Mutations in a nanobody designed against a STAS/SEC14 domain-containing protein

The target was a STAS/SEC14 domain-containing protein from Desulfovibrionaceae.

Target sequence: MSFDLLFEIRDGYVVGVVTGVIDTPEELLRKIRTMVHKGLDSHLTRFLMDERGLELRLDPHDIIQVADLLEEHNIQSMGGRSACLCNPRLMEQYRACETVYHNRSLSYRVFEREEEAVAWLMR

Starting nanobody, numbered sequentially along the chain: QVQLQESGGGLVQAGDSLRLSCAASGRTSIIFAIGWFRQAPGKEREFVAGIIRRSGSTHYADFVKGRFTISRDNVKNTVYLQMNSLKPEDTAVYYCAAAFLLLGNDWEEDMDYWGQGTQVTVSS

A model of the two together, with the target as the first chain:
């Protein structure tokens, strides 16, 4: 496993801190599966994902593959919402993910600042 | 949280047929796929058959080779395993299991919820 994921429960949302490297679609799917499990166990559907310590090494084709699989599995019907904090150097890469997920009805947005992320997440 | 309940097991003779049922309850809308697995005494649990809930696509282990058929009734949230031409080597506890996300590597690794199992015994 090339990444670590730690969770903290806050009032109304889950915080996930991700560190390390994700460089395959399978690793990204495993991260997402772990998030879904945590949400089900805690009865929460809102996530603040702190990925500032994560190096995401996936190209656009990889992200589309992941998003297509999530759509095929009807993950969007779970009503989840994710706000993501990323390494600023990767911002363009992360912003491209917003469009891919949005086109598949997956609620996901990227932020530089935690307060903005939480404000959107709890709207 | 999803609960799975198997039924339909029993004692039969070689060549007979059995139909197993797997009834799902709870938050069944999150179920993407249901699989049947079996475990004979002293052996590792193995995949038998699986079905994708929405599409109806089916997948079978090579050893069942047309003898078993998996099907679904989404209204009843139930999946069936029709087992024909049973052999003594089919003797096992049969489990159903459900997954909300298949990663495509190994059905068993991706299962999130398991039933308690139902015994199938095939005498020669």
């Amino acid at each position: 496993m090339s990444f670590d994921l730690l969770f903290e429960i806050r009032d109304g949302y889950v915080v996930g801190v991700v560190t390390g490297v994700i460089d395959t679609p399978e690793e990204l799917l495993r991260k997402i599966r772990t998030m879904v499990h945590k949400g089900l166990d805690s009865h929460l559907t809102r996530f603040l994902m702190d990925e500032r310590g994560l190096e995401l090494r996936l190209d656009p084709h990889d992200i589309i593959q992941v998003a297509d699989l999530l759509e095929e599995h009807n993950i969007q019907s779970m009503g989840g919402r994710s706000a993501c904090l990323c390494n600023p150097r990767l911002m363009e890469q992360y912003r491209a993910c917003e469009t891919v997920y949005h086109n598949r009805s997956l609620s996901y947005r990227v932020f530089e600042r935690e307060e903005e992320a939480v404000a959107w997440l709890m709207r | 949280q999803v609960q799975l309940q198997e039924s339909g097991g029993g004692l039969v003779q070689a060549g007979d047929s059995l139909r197993l049922s797997c009834a799902a309850s709870g938050r069944t809308s999150i179920i993407f796929a249901i699989g049947w697995f079996r475990q004979a005494p002293g052996k590792e649990r193995e995949f038998v058959a699986g079905i994708i809930r929405r599409s109806g696509s089916t997948h079978y282990a090579d050893f069942v080779k047309g003898r078993f058929t998996i099907s679904r009734d989404n209204v009843k949230n139930t999946v069936y395993l029709q087992m024909n031409s049973l052999k003594p080597e089919d003797t096992a506890v049969y489990y159903c299991a459900a997954a909300f996300l298949l990663l495509g590597n190994d059905w068993e690794e991706d299962m999130d919820y398991w039933g308690q199992g139902t015994q199938v015994t095939v005498s020669s």

All structures and effects on binding described here were computed rather than measured.

Swapping in phenylalanine 32 to methionine, phenylalanine 100 to leucine and tyrosine 113 to arginine gave a far weaker predicted binder than the starting design, the initial reference. In the nanobody, Phe32 of CDR1 had packed against target Glu72 and His73. In CDR3, Phe100 had rested on target Arg33, Val36, His37, Leu40 and Met78, while Tyr113 only grazed Leu40. The variant could not be placed reliably on the target. Losing aromatic surface may have mattered, but the mutations were not tested separately.

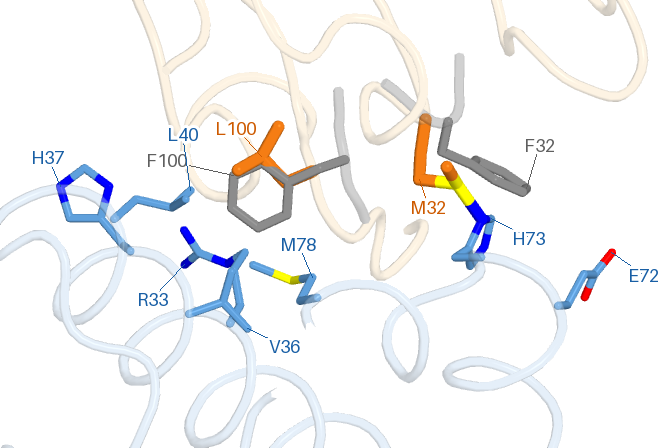
Phenylalanine 100 to leucine and phenylalanine 32 to methionine near target Arg33, His37, Glu72 and His73, with old side chains gray, new ones orange and target residues blue. Throughout, dashed lines are the polar contacts of just the one model drawn; the description keeps to bonds found in a majority of the models.

For the binder carrying leucine 102 to isoleucine, predicted association was on par with the reference, which was retained. This CDR3 residue hydrogen-bonded to target His73 through its backbone, which either isomer could do. Nearby Phe100 lost contact with target Met78 at no evident cost.

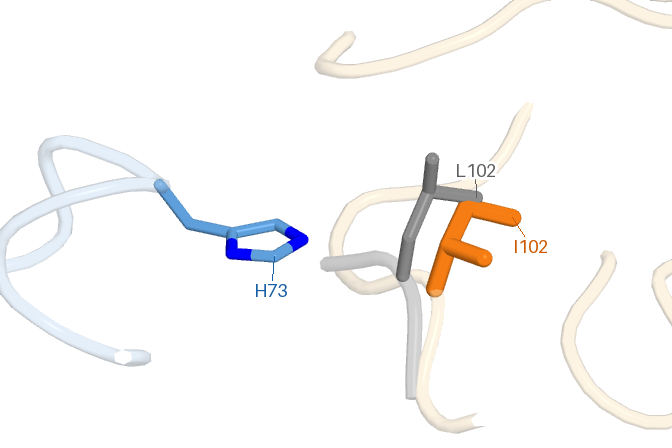
Leucine 102 to isoleucine beside target His73.

Once phenylalanine 100 was changed to tyrosine, the modelled interaction was undermined, and no dependable binding mode emerged. Tyrosine differs only by a hydroxyl, which may have been too bulky or too polar for the site around target Val36, Leu40 and Met78.

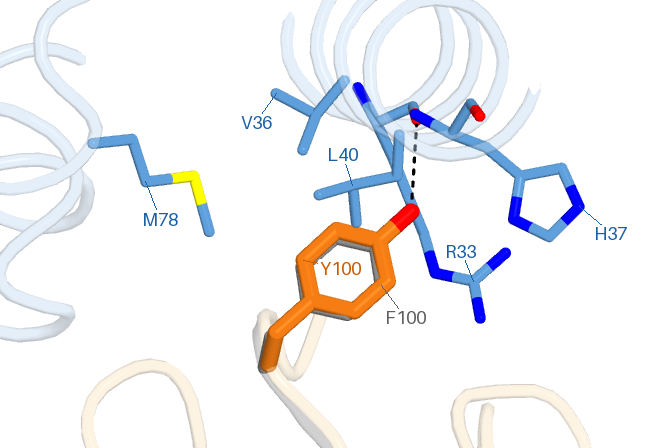
Phenylalanine 100 to tyrosine with target Arg33, Val36, His37, Leu40 and Met78.

Swapping in leucine 101 to lysine left a much weaker predicted binder, whose position on the target was uncertain. The CDR3 leucine had nestled against target Arg33, Leu69 and His73. Lysine would put a positive charge beside an arginine and a hydrophobic side chain, a likely reason for the loss.

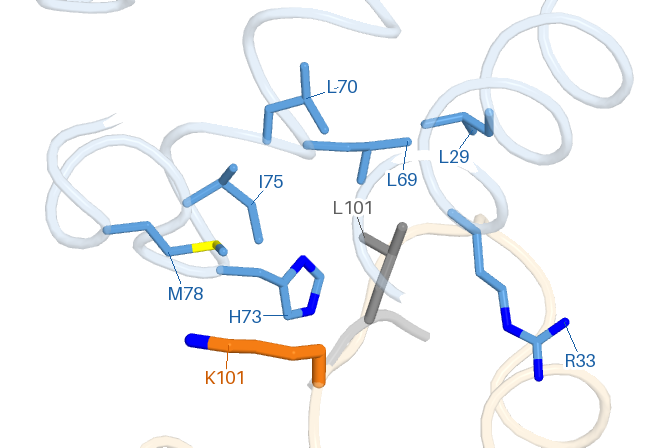
Leucine 101 to lysine among target residues including Arg33, Leu69 and His73.

For the variant combining phenylalanine 32 to leucine, phenylalanine 100 to histidine and aspartate 112 to leucine, computed association was strongly disfavored. Besides replacing both phenylalanines, it removed a CDR3 carboxylate that had formed a salt bridge with target Arg33 and a hydrogen bond with His37. No trustworthy complex resulted, and the damage could not be assigned to one mutation.

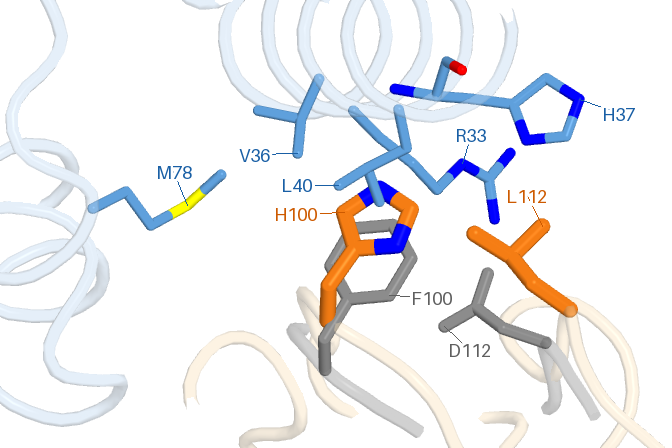
Phenylalanine 100 to histidine and aspartate 112 to leucine near target Arg33, His37 and Leu40.

With glutamate 109 changed to isoleucine, the predicted interaction was preserved, and the reference was kept. Both side chains merely brushed target Arg33, suggesting that this CDR3 position contributed little at this stage.

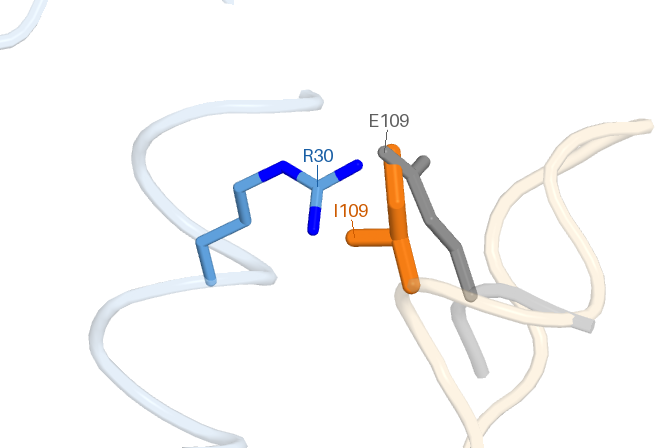
Glutamate 109 to isoleucine near target Arg30.

Introducing leucine 103 to proline produced a far weaker binder in the model, with no convincing placement. Leu103 of CDR3 had packed on target Leu29. Proline has less reach and restricts the backbone, so it may have distorted the loop that also carried Phe100 and Leu101.

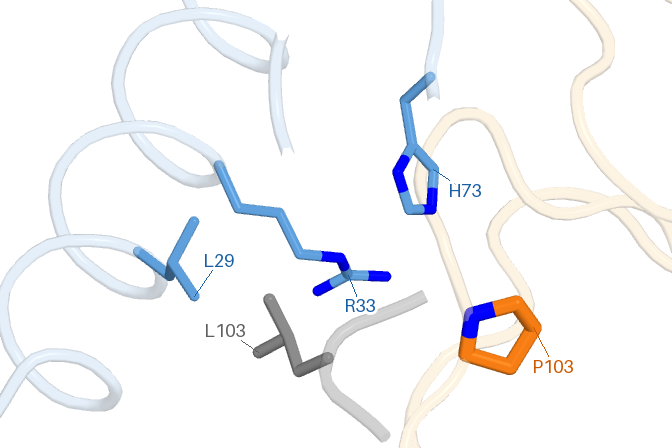
Leucine 103 to proline, with the variant laid onto the earlier design's pose, near target Leu29, Arg33 and His73.

For the binder carrying arginine 27 to lysine, predicted association matched that of the reference, which again stayed. The CDR1 arginine had only skimmed target Leu40 and Met78, and lysine made no persistent contact, so little appeared to be lost.

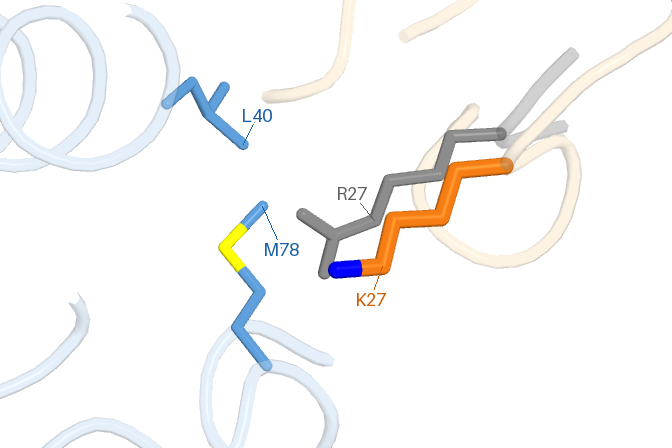
Arginine 27 to lysine near target Leu40 and Met78.

Once leucine 103 was changed to tryptophan, the computed interaction remained about the same, and the mutation was not kept. The large ring reached beyond target Leu29 to Glu26 and Leu69, and binder Leu101 gained a backbone hydrogen bond to target Arg33. The site evidently had room, but wider contact alone brought no benefit.

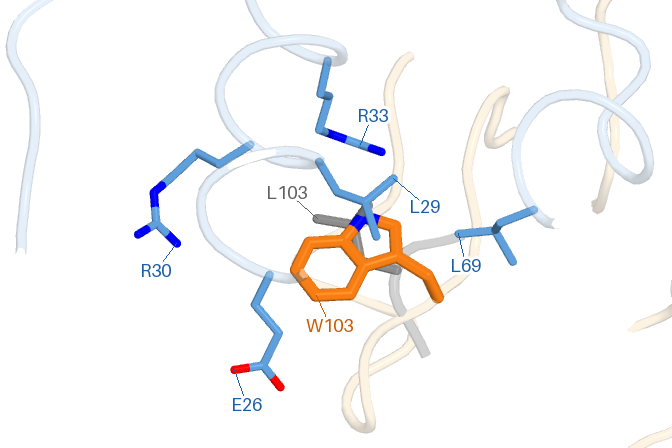
Leucine 103 to tryptophan with target Glu26, Leu29, Arg30, Arg33 and Leu69.

Swapping in aspartate 112 to glutamine gave a stronger predicted binder, which became the reference. The neutral side chain still lay against target His37 but gave up the salt bridge to Arg33. That arginine instead formed a salt bridge with binder Asp110, replacing a hydrogen bond to its backbone, and gained a hydrogen bond to the backbone of binder Leu101. This rearrangement may have outweighed the loss.

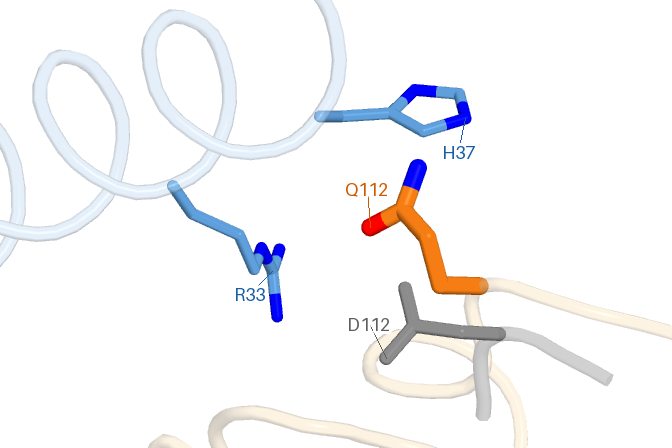
Aspartate 112 to glutamine beside target Arg33 and His37.

For the variant carrying leucine 103 to glutamine, modelled association was disfavored. In the new reference, the leucine packed on target Leu29, Arg30 and Arg33. Glutamine hydrogen-bonded to the backbone of target Glu26 but no longer lay against Arg33. Hydrogen bonds from binder Leu101 to target Arg33 and from binder Arg27 to the target Met78 backbone also disappeared. A polar group seemed a poor trade for hydrophobic packing here.

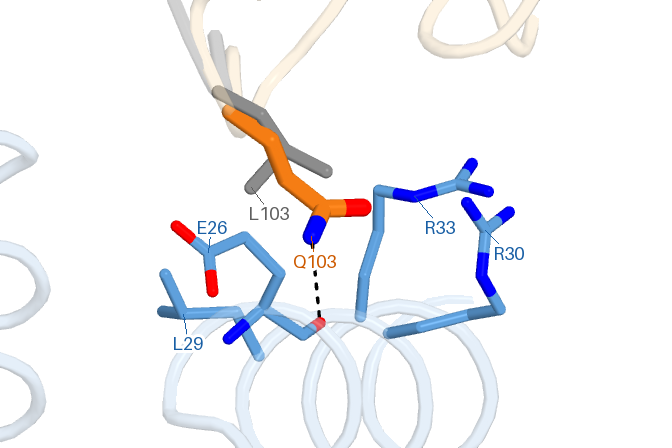
Leucine 103 to glutamine with target Glu26, Leu29, Arg30 and Arg33.

Once leucine 103 was changed to isoleucine, the predicted interaction was greatly strengthened, and this variant became the reference. Isoleucine kept the packing on target Leu29, Arg30 and Arg33 and extended it to Glu26. Tryptophan had also reached Glu26 without benefit, so the gain probably reflected how the compact side chain, branched close to the backbone, fitted against this helix.

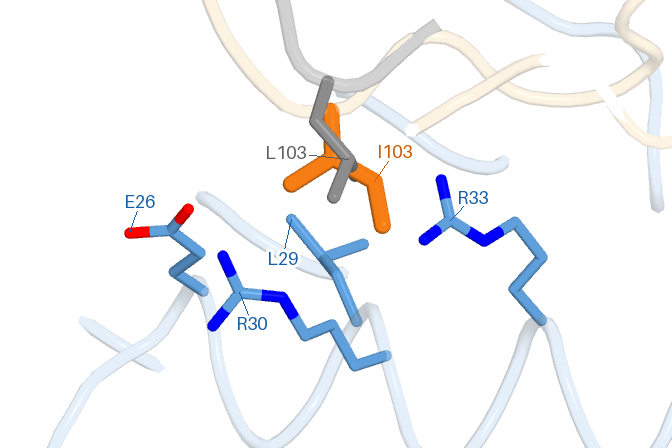
Leucine 103 to isoleucine with target Glu26, Leu29, Arg30 and Arg33.

Swapping in arginine 27 to tyrosine, phenylalanine 32 to tyrosine and glutamine 112 to aspartate yielded a stronger predicted binder, and all three were carried forward. Tyr27 packed on target Leu40, which the arginine had hardly touched, while binder Ile30 and Phe100 lost contact with it. Tyr32 kept the ring against target His73 and both packed on and hydrogen-bonded to Glu72. Asp112 restored the salt bridge to target Arg33, which also gained a hydrogen bond to the backbone of binder Met111. No single mutation could be credited, particularly as glutamine had earlier outperformed aspartate at position 112.

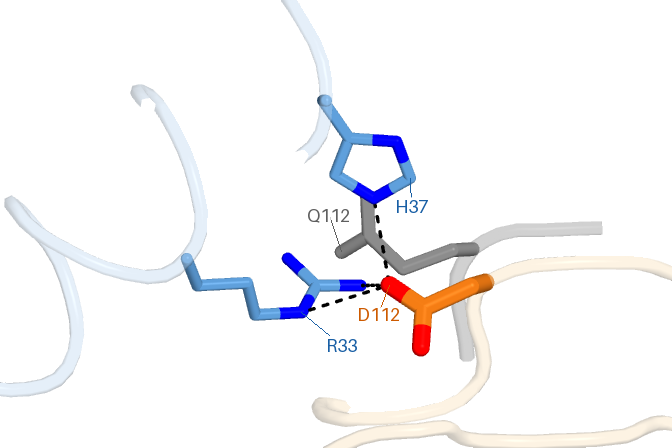
Glutamine 112 to aspartate beside target Arg33 and His37.

For the binder carrying isoleucine 30 to arginine, computed association was heavily disfavored. This CDR1 position still touched target Met78, but binder Tyr27 left target Leu40, and binder Phe100 shifted onto Leu40 and away from Arg33 and Val36. The long, charged side chain apparently unsettled the neighboring hydrophobic packing.

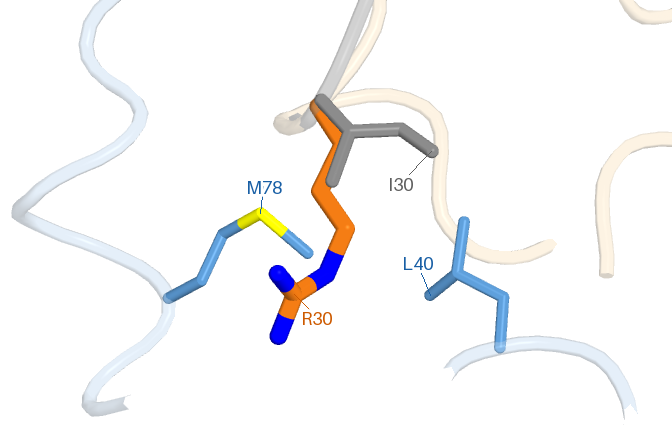
Isoleucine 30 to arginine near target Leu40 and Met78.

With leucine 102 changed to valine, the modelled interaction was undermined. The backbone hydrogen bond to target His73 survived, so the contacts did not explain the decline. Isoleucine had been tolerated in the starting design, which hinted that side-chain size mattered more than branching.

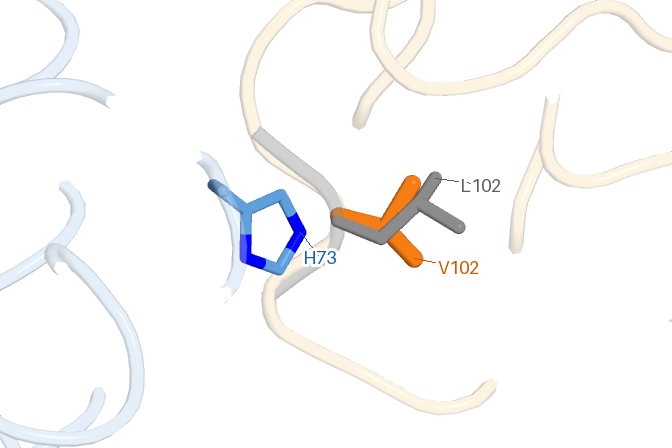
Leucine 102 to valine beside target His73.

Introducing tyrosine 27 to serine, tyrosine 32 to tryptophan and isoleucine 103 to leucine gave a far weaker predicted binder. Ser27 lost the packing on target Leu40, Trp32 hydrogen-bonded to target His73 instead of Glu72, and Leu103 no longer reached target Glu26 or Arg30. Binder Leu101 and Met111 also lost their contacts with target Arg33, although binder Asp110 gained a salt bridge to it. The earlier comparison of leucine and isoleucine implicated position 103, but the other mutations may have contributed.

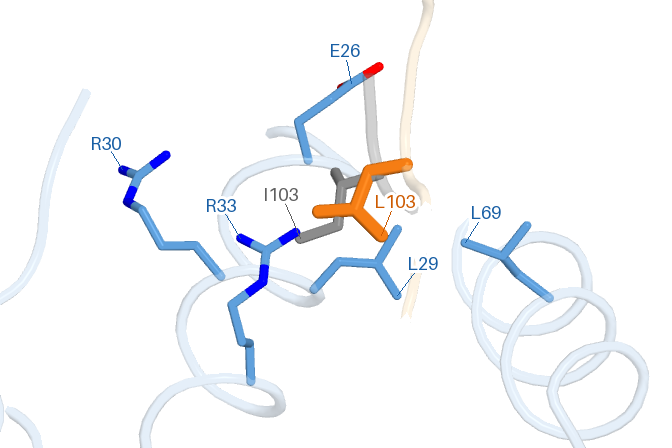
Isoleucine 103 to leucine with target Glu26, Leu29, Arg30, Arg33 and Leu69.

The best design overall differed from the start by arginine 27 to tyrosine, phenylalanine 32 to tyrosine and leucine 103 to isoleucine. It had a confidently modelled interface and was predicted to bind far better than the starting nanobody.

Final sequence: QVQLQESGGGLVQAGDSLRLSCAASGYTSIIYAIGWFRQAPGKEREFVAGIIRRSGSTHYADFVKGRFTISRDNVKNTVYLQMNSLKPEDTAVYYCAAAFLLIGNDWEEDMDYWGQGTQVTVSS

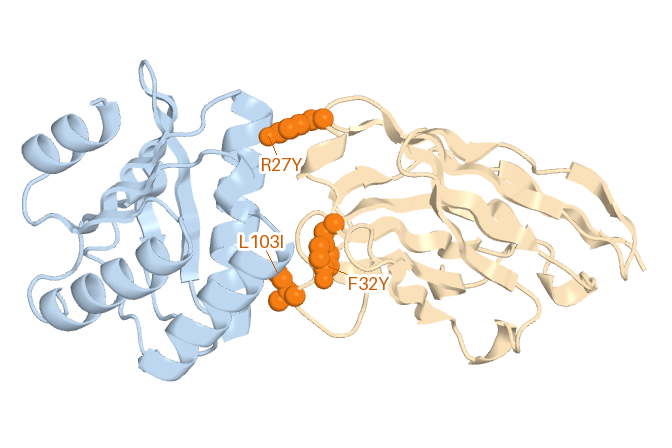
The whole final complex, with the target pale blue, the binder pale orange and side chains that differ from the start as orange spheres.

Overall, the predictions favored a hydrophobic stretch of CDR3 laid against the target's helices. It comprised Phe100 on target Arg33, Val36, His37 and Met78, Leu101 on Arg33, Leu69, Leu70 and His73, and Ile103 on Glu26, Leu29, Arg30 and Arg33. Position 102 supplied a backbone hydrogen bond to target His73, with leucine or isoleucine as its side chain. In CDR1, the favored design placed Ile30 on target Met78, Tyr27 on Leu40 and Tyr32 on Glu72 and His73, although the tyrosines were introduced only in combination. Polar binder residues completed the interface: Asp112 engaged target Arg33 and His37, where glutamine also served, and Glu109 paired with target Arg30, a salt bridge whose value was untested. The predictions argued against positive charge at binder positions 30 and 101, tyrosine at 100, valine at 102, and proline or glutamine at 103, while extra bulk at 103 offered no advantage.